A binder for this site on YtrA, an HTH-type transcriptional repressor from Bacillales, has to cover aliphatic side chains that lie among glutamines, carboxylates and loop backbone. Burying the former is favorable, whereas taking water away from the latter is costly unless they find other partners.

Target sequence: MISLNHALDIPLYRQLSTQIMESVVRGELLAGDTLPSVRALAGDLGVNMHTVNKSYHELEAKGIIEIVPKKGAVIKAKEQKISTKRLEGLSDEFRPIVVEALINGMNQEEIYMLITNIISKVRED

Starting binder, a 115-residue nanobody (VHH): QLQLVESGGGLVQAGGSMRLSCAASRNIGFIFRGWHRQAPGKQRELVAKIIALFTDYADSVKGRFTISRDNTKNTVYLQMNSLKVEDTAVYYCAALTLKKGRKYWGQGTQVTVSS

This is the structural model for those sequences.
Amino acid sequence: MISLNHALDIPLYRQLSTQIMESVVRGELLAGDTLPSVRALAGDLGVNMHTVNKSYHELEAKGIIEIVPKKGAVIKAKEQKISTKRLEGLSDEFRPIVVEALINGMNQEEIYMLITNIISKVRED
Amino acid sequence: QLQLVESGGGLVQAGGSMRLSCAASRNIGFIFRGWHRQAPGKQRELVAKIIALFTDYADSVKGRFTISRDNTKNTVYLQMNSLKVEDTAVYYCAALTLKKGRKYWGQGTQVTVSS
């Protein structure tokens, strides 16, 4: 199974935002759920408030959460078709990874299996 | 309900090693797993934590303690090397979920380091 050892180089705020997105994918966070305040979560995690704030801003920019006055950070409903712009963004991020896999001798079926395994791990309890 | 169960504590001589385990009865989307300790007459202090793949440690244990996890067993470990008498404490594992901001604690396991 592929190790994510290079993930140690990923900034903590990105790791946090990814964890939150995975929780949404797994159904542990649902549309309408409110995330803890930046101060409360930073205190509970023992991390700088700036880190949590940056994670929430990234999630807002990605359309995963909305900052609602007097309510805070709320998980958005995402039942609509992905926009062309957003799909192109994902494709651009994915392309260099796929090219690297091909250079290392992976064929199409092996790349598909890699993706299948990632999805399985994300959905695992 | 969800339980965190520590194991692996006990008596060890200074300079020795010990591995603590903390098993969760279920994985319910923990954003944080960690170890705290409380020595007699002192406040509980964070020793080690994992957030996603990020790990961090109290200054007093850096280079000696290592936190790791095995998601297939819902278990987090604390490898403690080069133990000192001042590491003597009750060690508690902890976990946090994002939904409802719930914090979970184990019952604690005693670690005693003799000189």

Numbering runs sequentially along each chain and follows no antibody scheme. All structures and binding effects here are computed, not measured, and may be mistaken. Each step makes replacements in the best binder so far, called the working design, and is judged against it.

Step 1 combines F32V in CDR1 with L96Y in CDR3. The starting binder cannot be placed reliably on the target, so what its residues touch is unknown. The prediction flags a possible loss of affinity. The variant also lacks a dependable pose, and the starting sequence is kept.

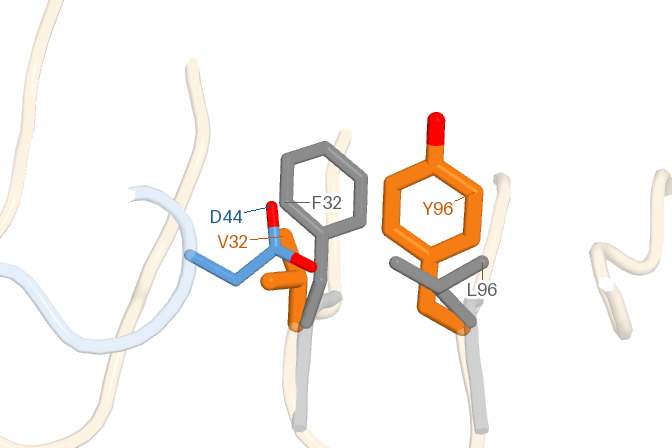
F32V and L96Y near target D44, with old side chains in gray, new ones in orange and target residues in blue. The close-ups each come from a single predicted structure, whose polar contacts are dashed; the text counts only contacts that most of the models share.

Step 2 shortens a CDR1 side chain with I31V and shifts a branch point in CDR3 with L96I. This variant is predicted to bind less tightly than the working design. Both replacements are conservative, but no trustworthy geometry emerges to explain their cost.

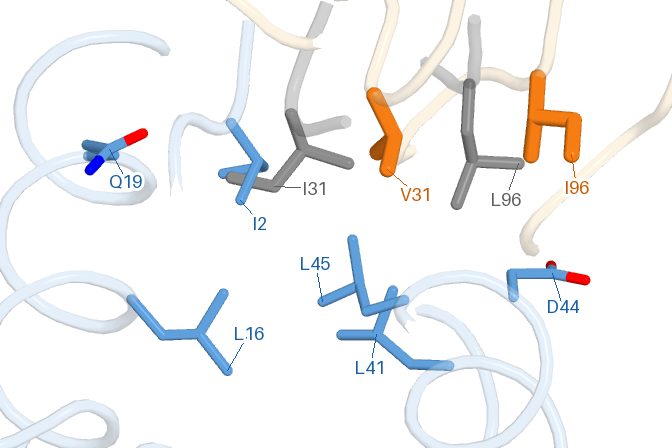
I31V and L96I with target L16, Q19, L41, D44 and L45.

Step 3 makes N27S and G29L in CDR1 and enlarges a CDR2 ring with F54W. With these present, the binder's hold is expected to loosen. Losing glycine could restrict the loop, although the placement remains uncertain and the three effects cannot be separated.

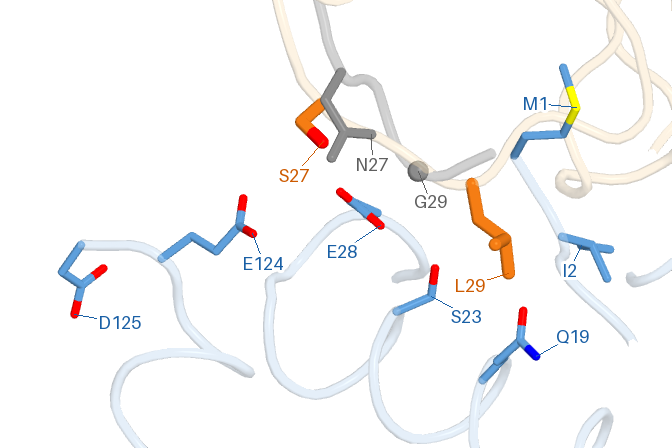
N27S and G29L with target S23, E28, E124 and D125.

Step 4 exchanges an amide for a hydrocarbon with N27L and a CDR2 amine for an imidazole with K49H. Introducing the pair decreases the modelled affinity. No contacts can be assigned, which leaves the cause open.

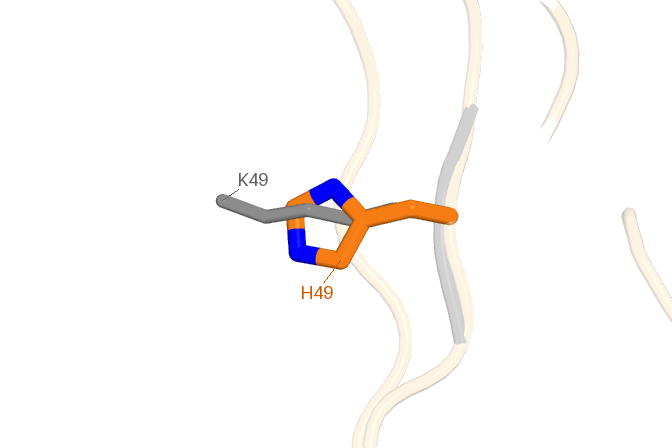
K49H, with no target residue near enough to be drawn.

Step 5 alters all three loops through I31V, A52Q and L98Y. In silico, the combination should lower affinity. Positions 52 and 98 become larger and more polar, but the complex is too poorly defined to show whether that matters.

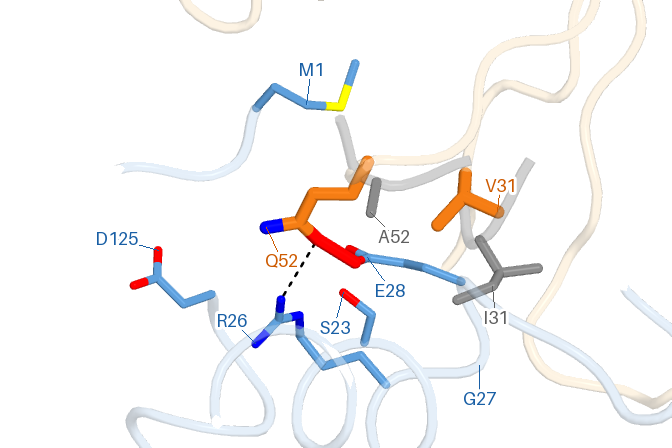
A52Q and I31V with target S23, R26, E28 and D125.

Step 6 changes neighboring CDR2 residues with L53W and F54M. The variant is expected to bind less avidly than the working design. Rearranging the hydrophobic bulk in this way yields no settled binding mode.

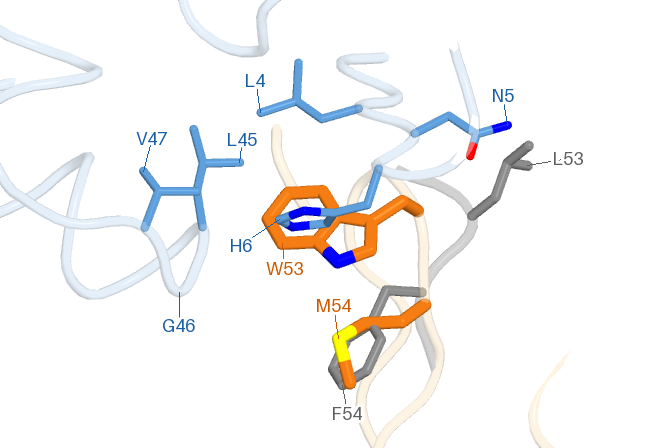
L53W and F54M with target L4, N5, H6, L45 and V47.

Step 7 adds a ring to CDR1 with I31F and removes one from CDR2 with F54L. The calculation points to a possible affinity loss, again without a structure firm enough to interpret.

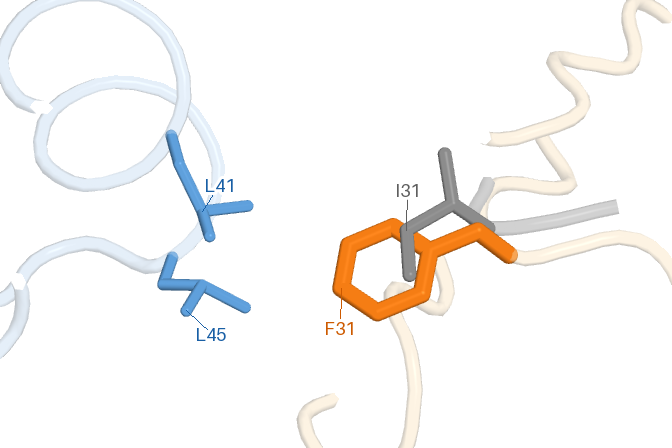
I31F with target L41 and L45.

Step 8 adds a hydroxyl to each of two binder rings through F30Y and F54Y. The resulting binder is computed to bind less tightly than the working design. Burying an unpaired hydroxyl would be costly, but the surroundings of these rings are unresolved.

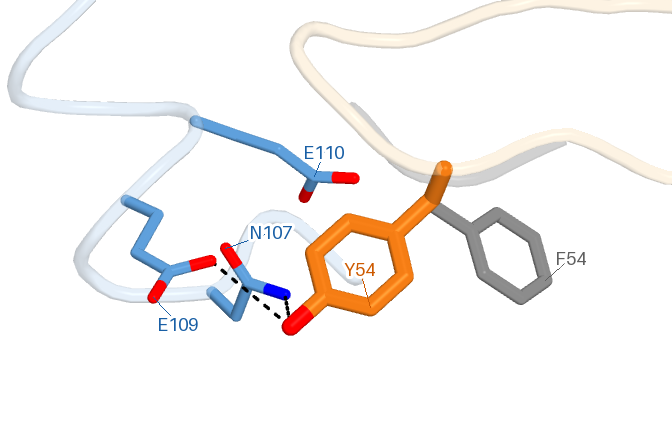
F54Y with target N107, E109 and E110.

Step 9 moves aromatic bulk along CDR1 with G29F and F32L. Under these replacements, the predicted hold on the target loosens. No credible pose accounts for this, and the starting sequence remains the working design.

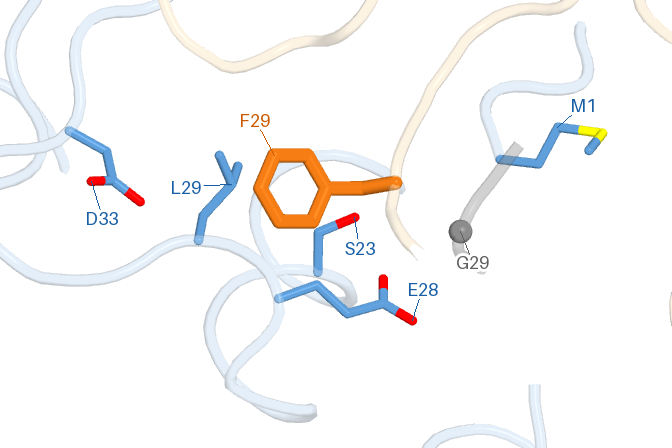
G29F with target S23, E28, L29 and D33.

Step 10 pairs F32M in CDR1 with L53Y in CDR2, where neither old residue has known partners. Introducing them increases the predicted affinity, and both are carried forward. The binder now adopts an interpretable pose. Its M32 rests on target L45, while its Y53 lies against target L8 and hydrogen bonds through its own backbone to target Q15. Flexible methionine may fit the leucine better than a rigid ring, and tyrosine may offer a broader packing face, but neither can be credited alone.

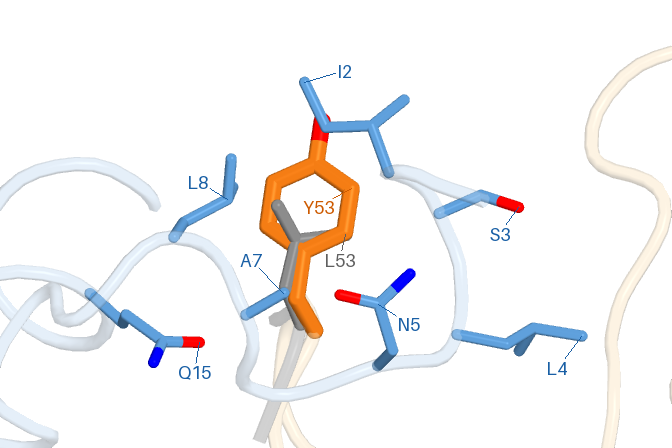
L53Y with target N5, A7, L8 and Q15.

Step 11 makes N27D and F54V. Binder N27 hydrogen bonds to the backbone of target D125, and binder F54 meets target L12 while its backbone bonds to target Q15. In silico, the pair should lower affinity sharply, and it is discarded. The pose is no longer reliable. Aspartate may be repelled by the target's acidic C-terminus, and valine may be too short to reach the leucine.

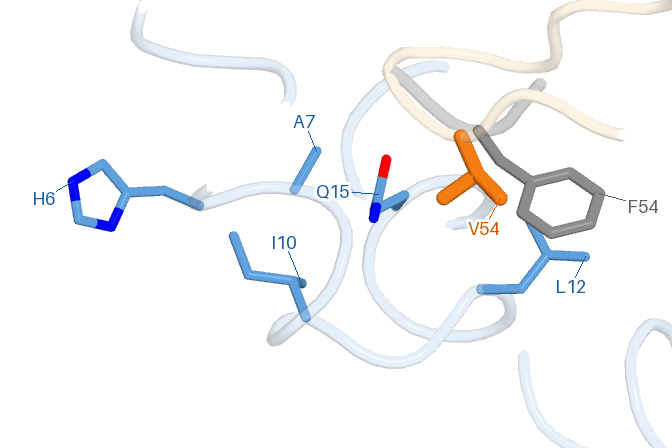
F54V with target A7, I10, L12 and Q15.

Step 12 combines G29A, I31V and T55P. Binder G29 grazes target E28, binder I31 sits against target L16 and Q19, and binder T55 has no persistent partner. The variant is expected to bind far less avidly than the working design, and its placement becomes uncertain. Proline could distort CDR2 beside its contact residues, though the CDR1 replacements may also contribute.

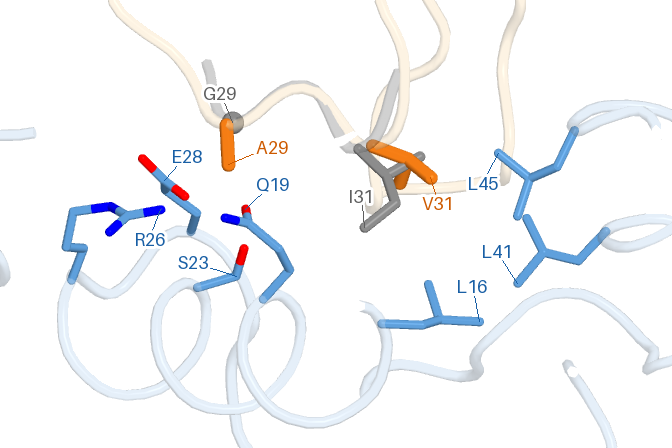
G29A and I31V with target L16, Q19, E28 and L45.

Step 13 installs two tyrosines through G29Y and L98Y. The glycine only brushes target E28, whereas the leucine nestles against target I20 and L29. The prediction flags a large possible loss of affinity. No new contacts can be trusted, but either ring may be too bulky for the space available.

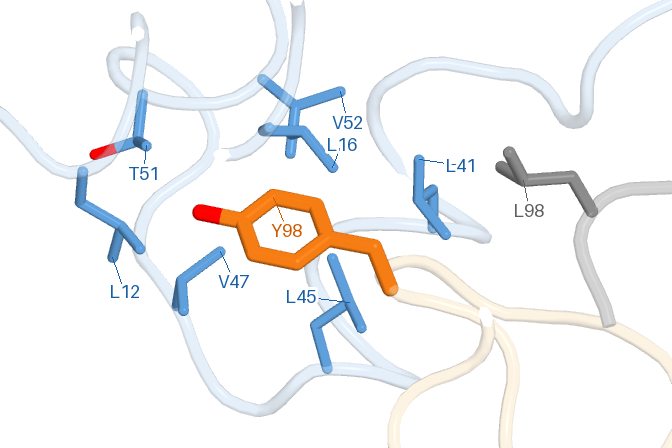
L98Y with target L12, L16, L41, L45 and V47.

Step 14 reworks CDR2 with K49R, Y53T and F54L. Binder K49 hydrogen bonds to the backbone of target L45 and G46. Binder Y53 and F54 cover target L8 and L12, respectively, with main-chain bonds to target Q15. This variant is predicted to bind much less tightly than the working design. It has no well-defined pose, plausibly because both rings disappear while arginine changes the hydrogen-bonding geometry.

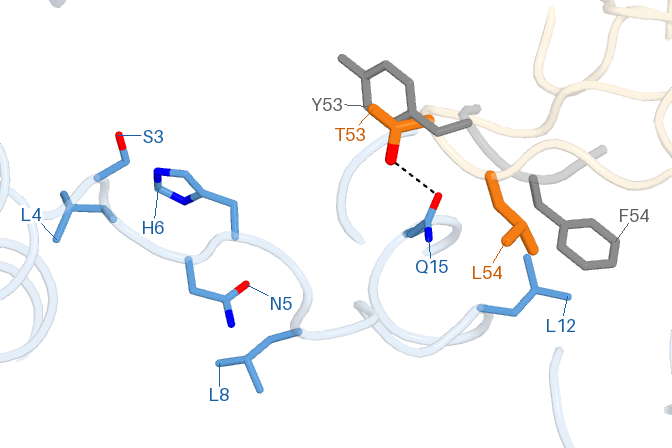
Y53T and F54L with target L8, L12 and Q15.

Step 15 makes I31T, at the contact with target L16 and Q19, and K49V, at the contact with the backbone of target L45 and G46. With both in place, the hold is expected to loosen greatly. The orientation becomes doubtful. Threonine brings a hydroxyl to a partly nonpolar surface and the valine side chain cannot donate a hydrogen bond, so either could be responsible.

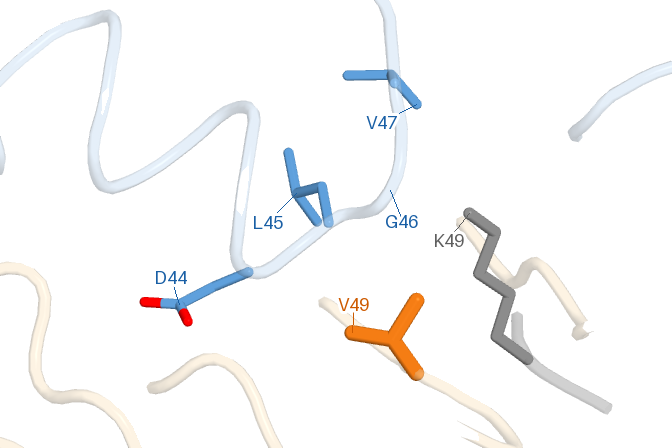
K49V with target D44, L45, G46 and V47.

Step 16 changes CDR3 with L96D and L98G. Binder L96 leans on target D44 and L45, and binder L98 on target I20 and L29. Introducing these replacements decreases the computed affinity steeply, so the step 10 design stands. The variant cannot be positioned with confidence. Like charges probably meet near target D44, while glycine leaves no side chain to cover the aliphatic patch.

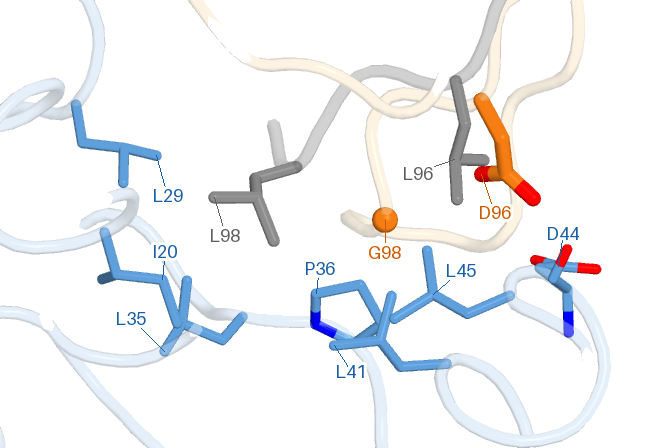
L96D and L98G with target I20, L29, D44 and L45.

Step 17 combines N27R and A52V. The asparagine bonds to the backbone of target D125, and the alanine touches target Q19. In silico, the pair should raise affinity, and it enters the working design. Binder R27 lies against target D125 and hydrogen bonds to the backbone of both that residue and target E124. Binder V52 spans target Q15 and Q19. Elsewhere, binder Y53 shifts its packing from target L8 to A7 and Q15, and binder K49 loses its bond to target G46. A long cationic donor plausibly suits the acidic terminus, and valine may fill more of the helix surface, although their contributions are not separated.

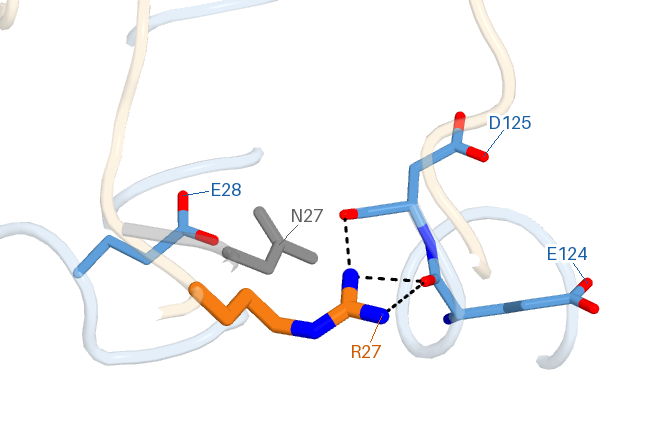
N27R with target E28, E124 and D125.

Step 18 makes I31V, K100G and K103H. Binder I31 at this point contacts target L16, Q19 and L45. In CDR3, K100 skims target T34, and K103 lies against target D44 in a salt bridge. The variant is expected to bind more avidly than the working design, and all three replacements are kept. Binder V31 retains only target L45, binder G100 forms a backbone-to-backbone hydrogen bond with target T34, and binder H103 stays against target D44 with a hydrogen bond in place of the salt bridge. Glycine may let the two loops approach more closely. I31V also occurs in the rejected variants of steps 2, 5 and 12, never alone, so its own effect is unknown.

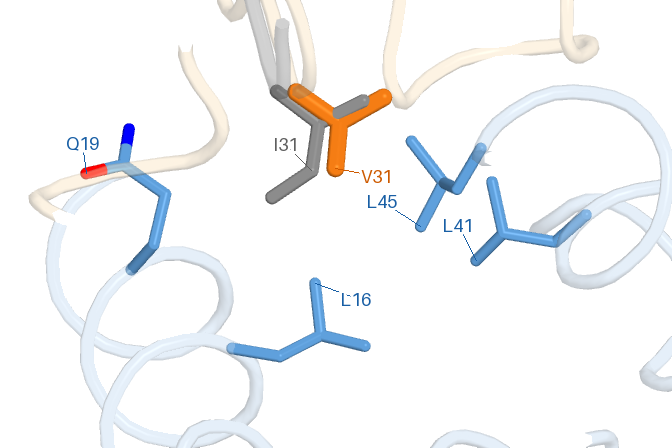
I31V with target L16, Q19, L41 and L45.

Step 19 combines R27K, G29K and G100H. Binder R27 bonds to the backbone of target E124 and D125, binder G29 lightly meets target S23 and E28, and binder G100 pairs with the main chain of target T34. The calculation flags a large possible loss of affinity, and the working design is retained. The variant has no dependable pose. Lysine may not reproduce arginine's hydrogen bonds, and side chains at either glycine could crowd the interface or reshape a loop.

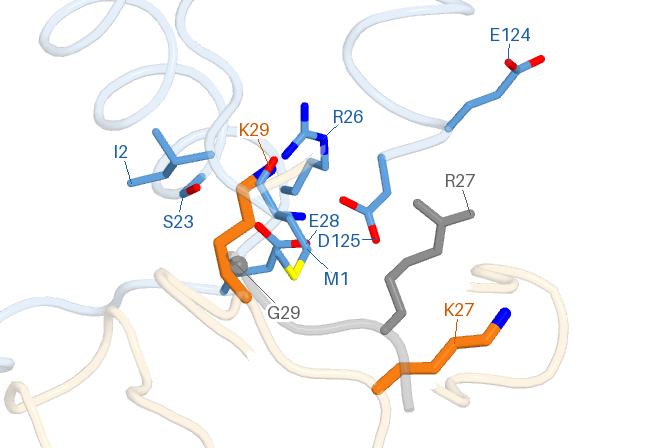
R27K and G29K with target S23, E28, E124 and D125.

The best design overall is that of step 18, which carries N27R, I31V, F32M, A52V, L53Y, K100G and K103H. It is predicted to bind far better than the starting nanobody, with moderate confidence in the modelled interface.

Final sequence: QLQLVESGGGLVQAGGSMRLSCAASRRIGFVMRGWHRQAPGKQRELVAKIIVYFTDYADSVKGRFTISRDNTKNTVYLQMNSLKVEDTAVYYCAALTLKGGRHYWGQGTQVTVSS

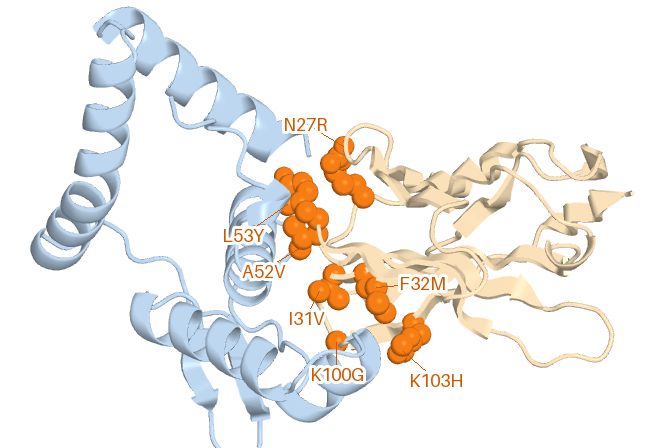
The final complex, with the target in pale blue, the binder in pale orange and side chains that differ from the start as orange spheres.

The predictions favor a binder that covers the target's helices with closely fitted nonpolar side chains. Binder V31, M32 and I51 gather around target L45, and binder L98 covers target I20 and L29. In CDR2, the favored arrangement is a small branched residue followed by two aromatics: V52 on target Q15 and Q19, Y53 on target A7 and Q15, and F54 on target L12.

Around this core, the predictions favor hydrogen-bond donors facing the target's acids and backbone. Binder R27 reaches the main chain of target E124 and D125, with framework N71 also against the latter, and binder K49 reaches that of target L45. Binder K99 forms a salt bridge with target D33, binder H103 bonds to target D44, on which binder L96 also rests, and binder G100 pairs with the backbone of target T34.

The predictions disfavor variants with an acid at binder position 27 or 96, nonaromatic residues at 53 and 54, proline at 55, or replacements of K49 or L98. Every variant lacking binder G29 also fares worse, although that glycine makes little contact. Because all replacements come in groups, these preferences are inferences from combinations and remain untested one position at a time.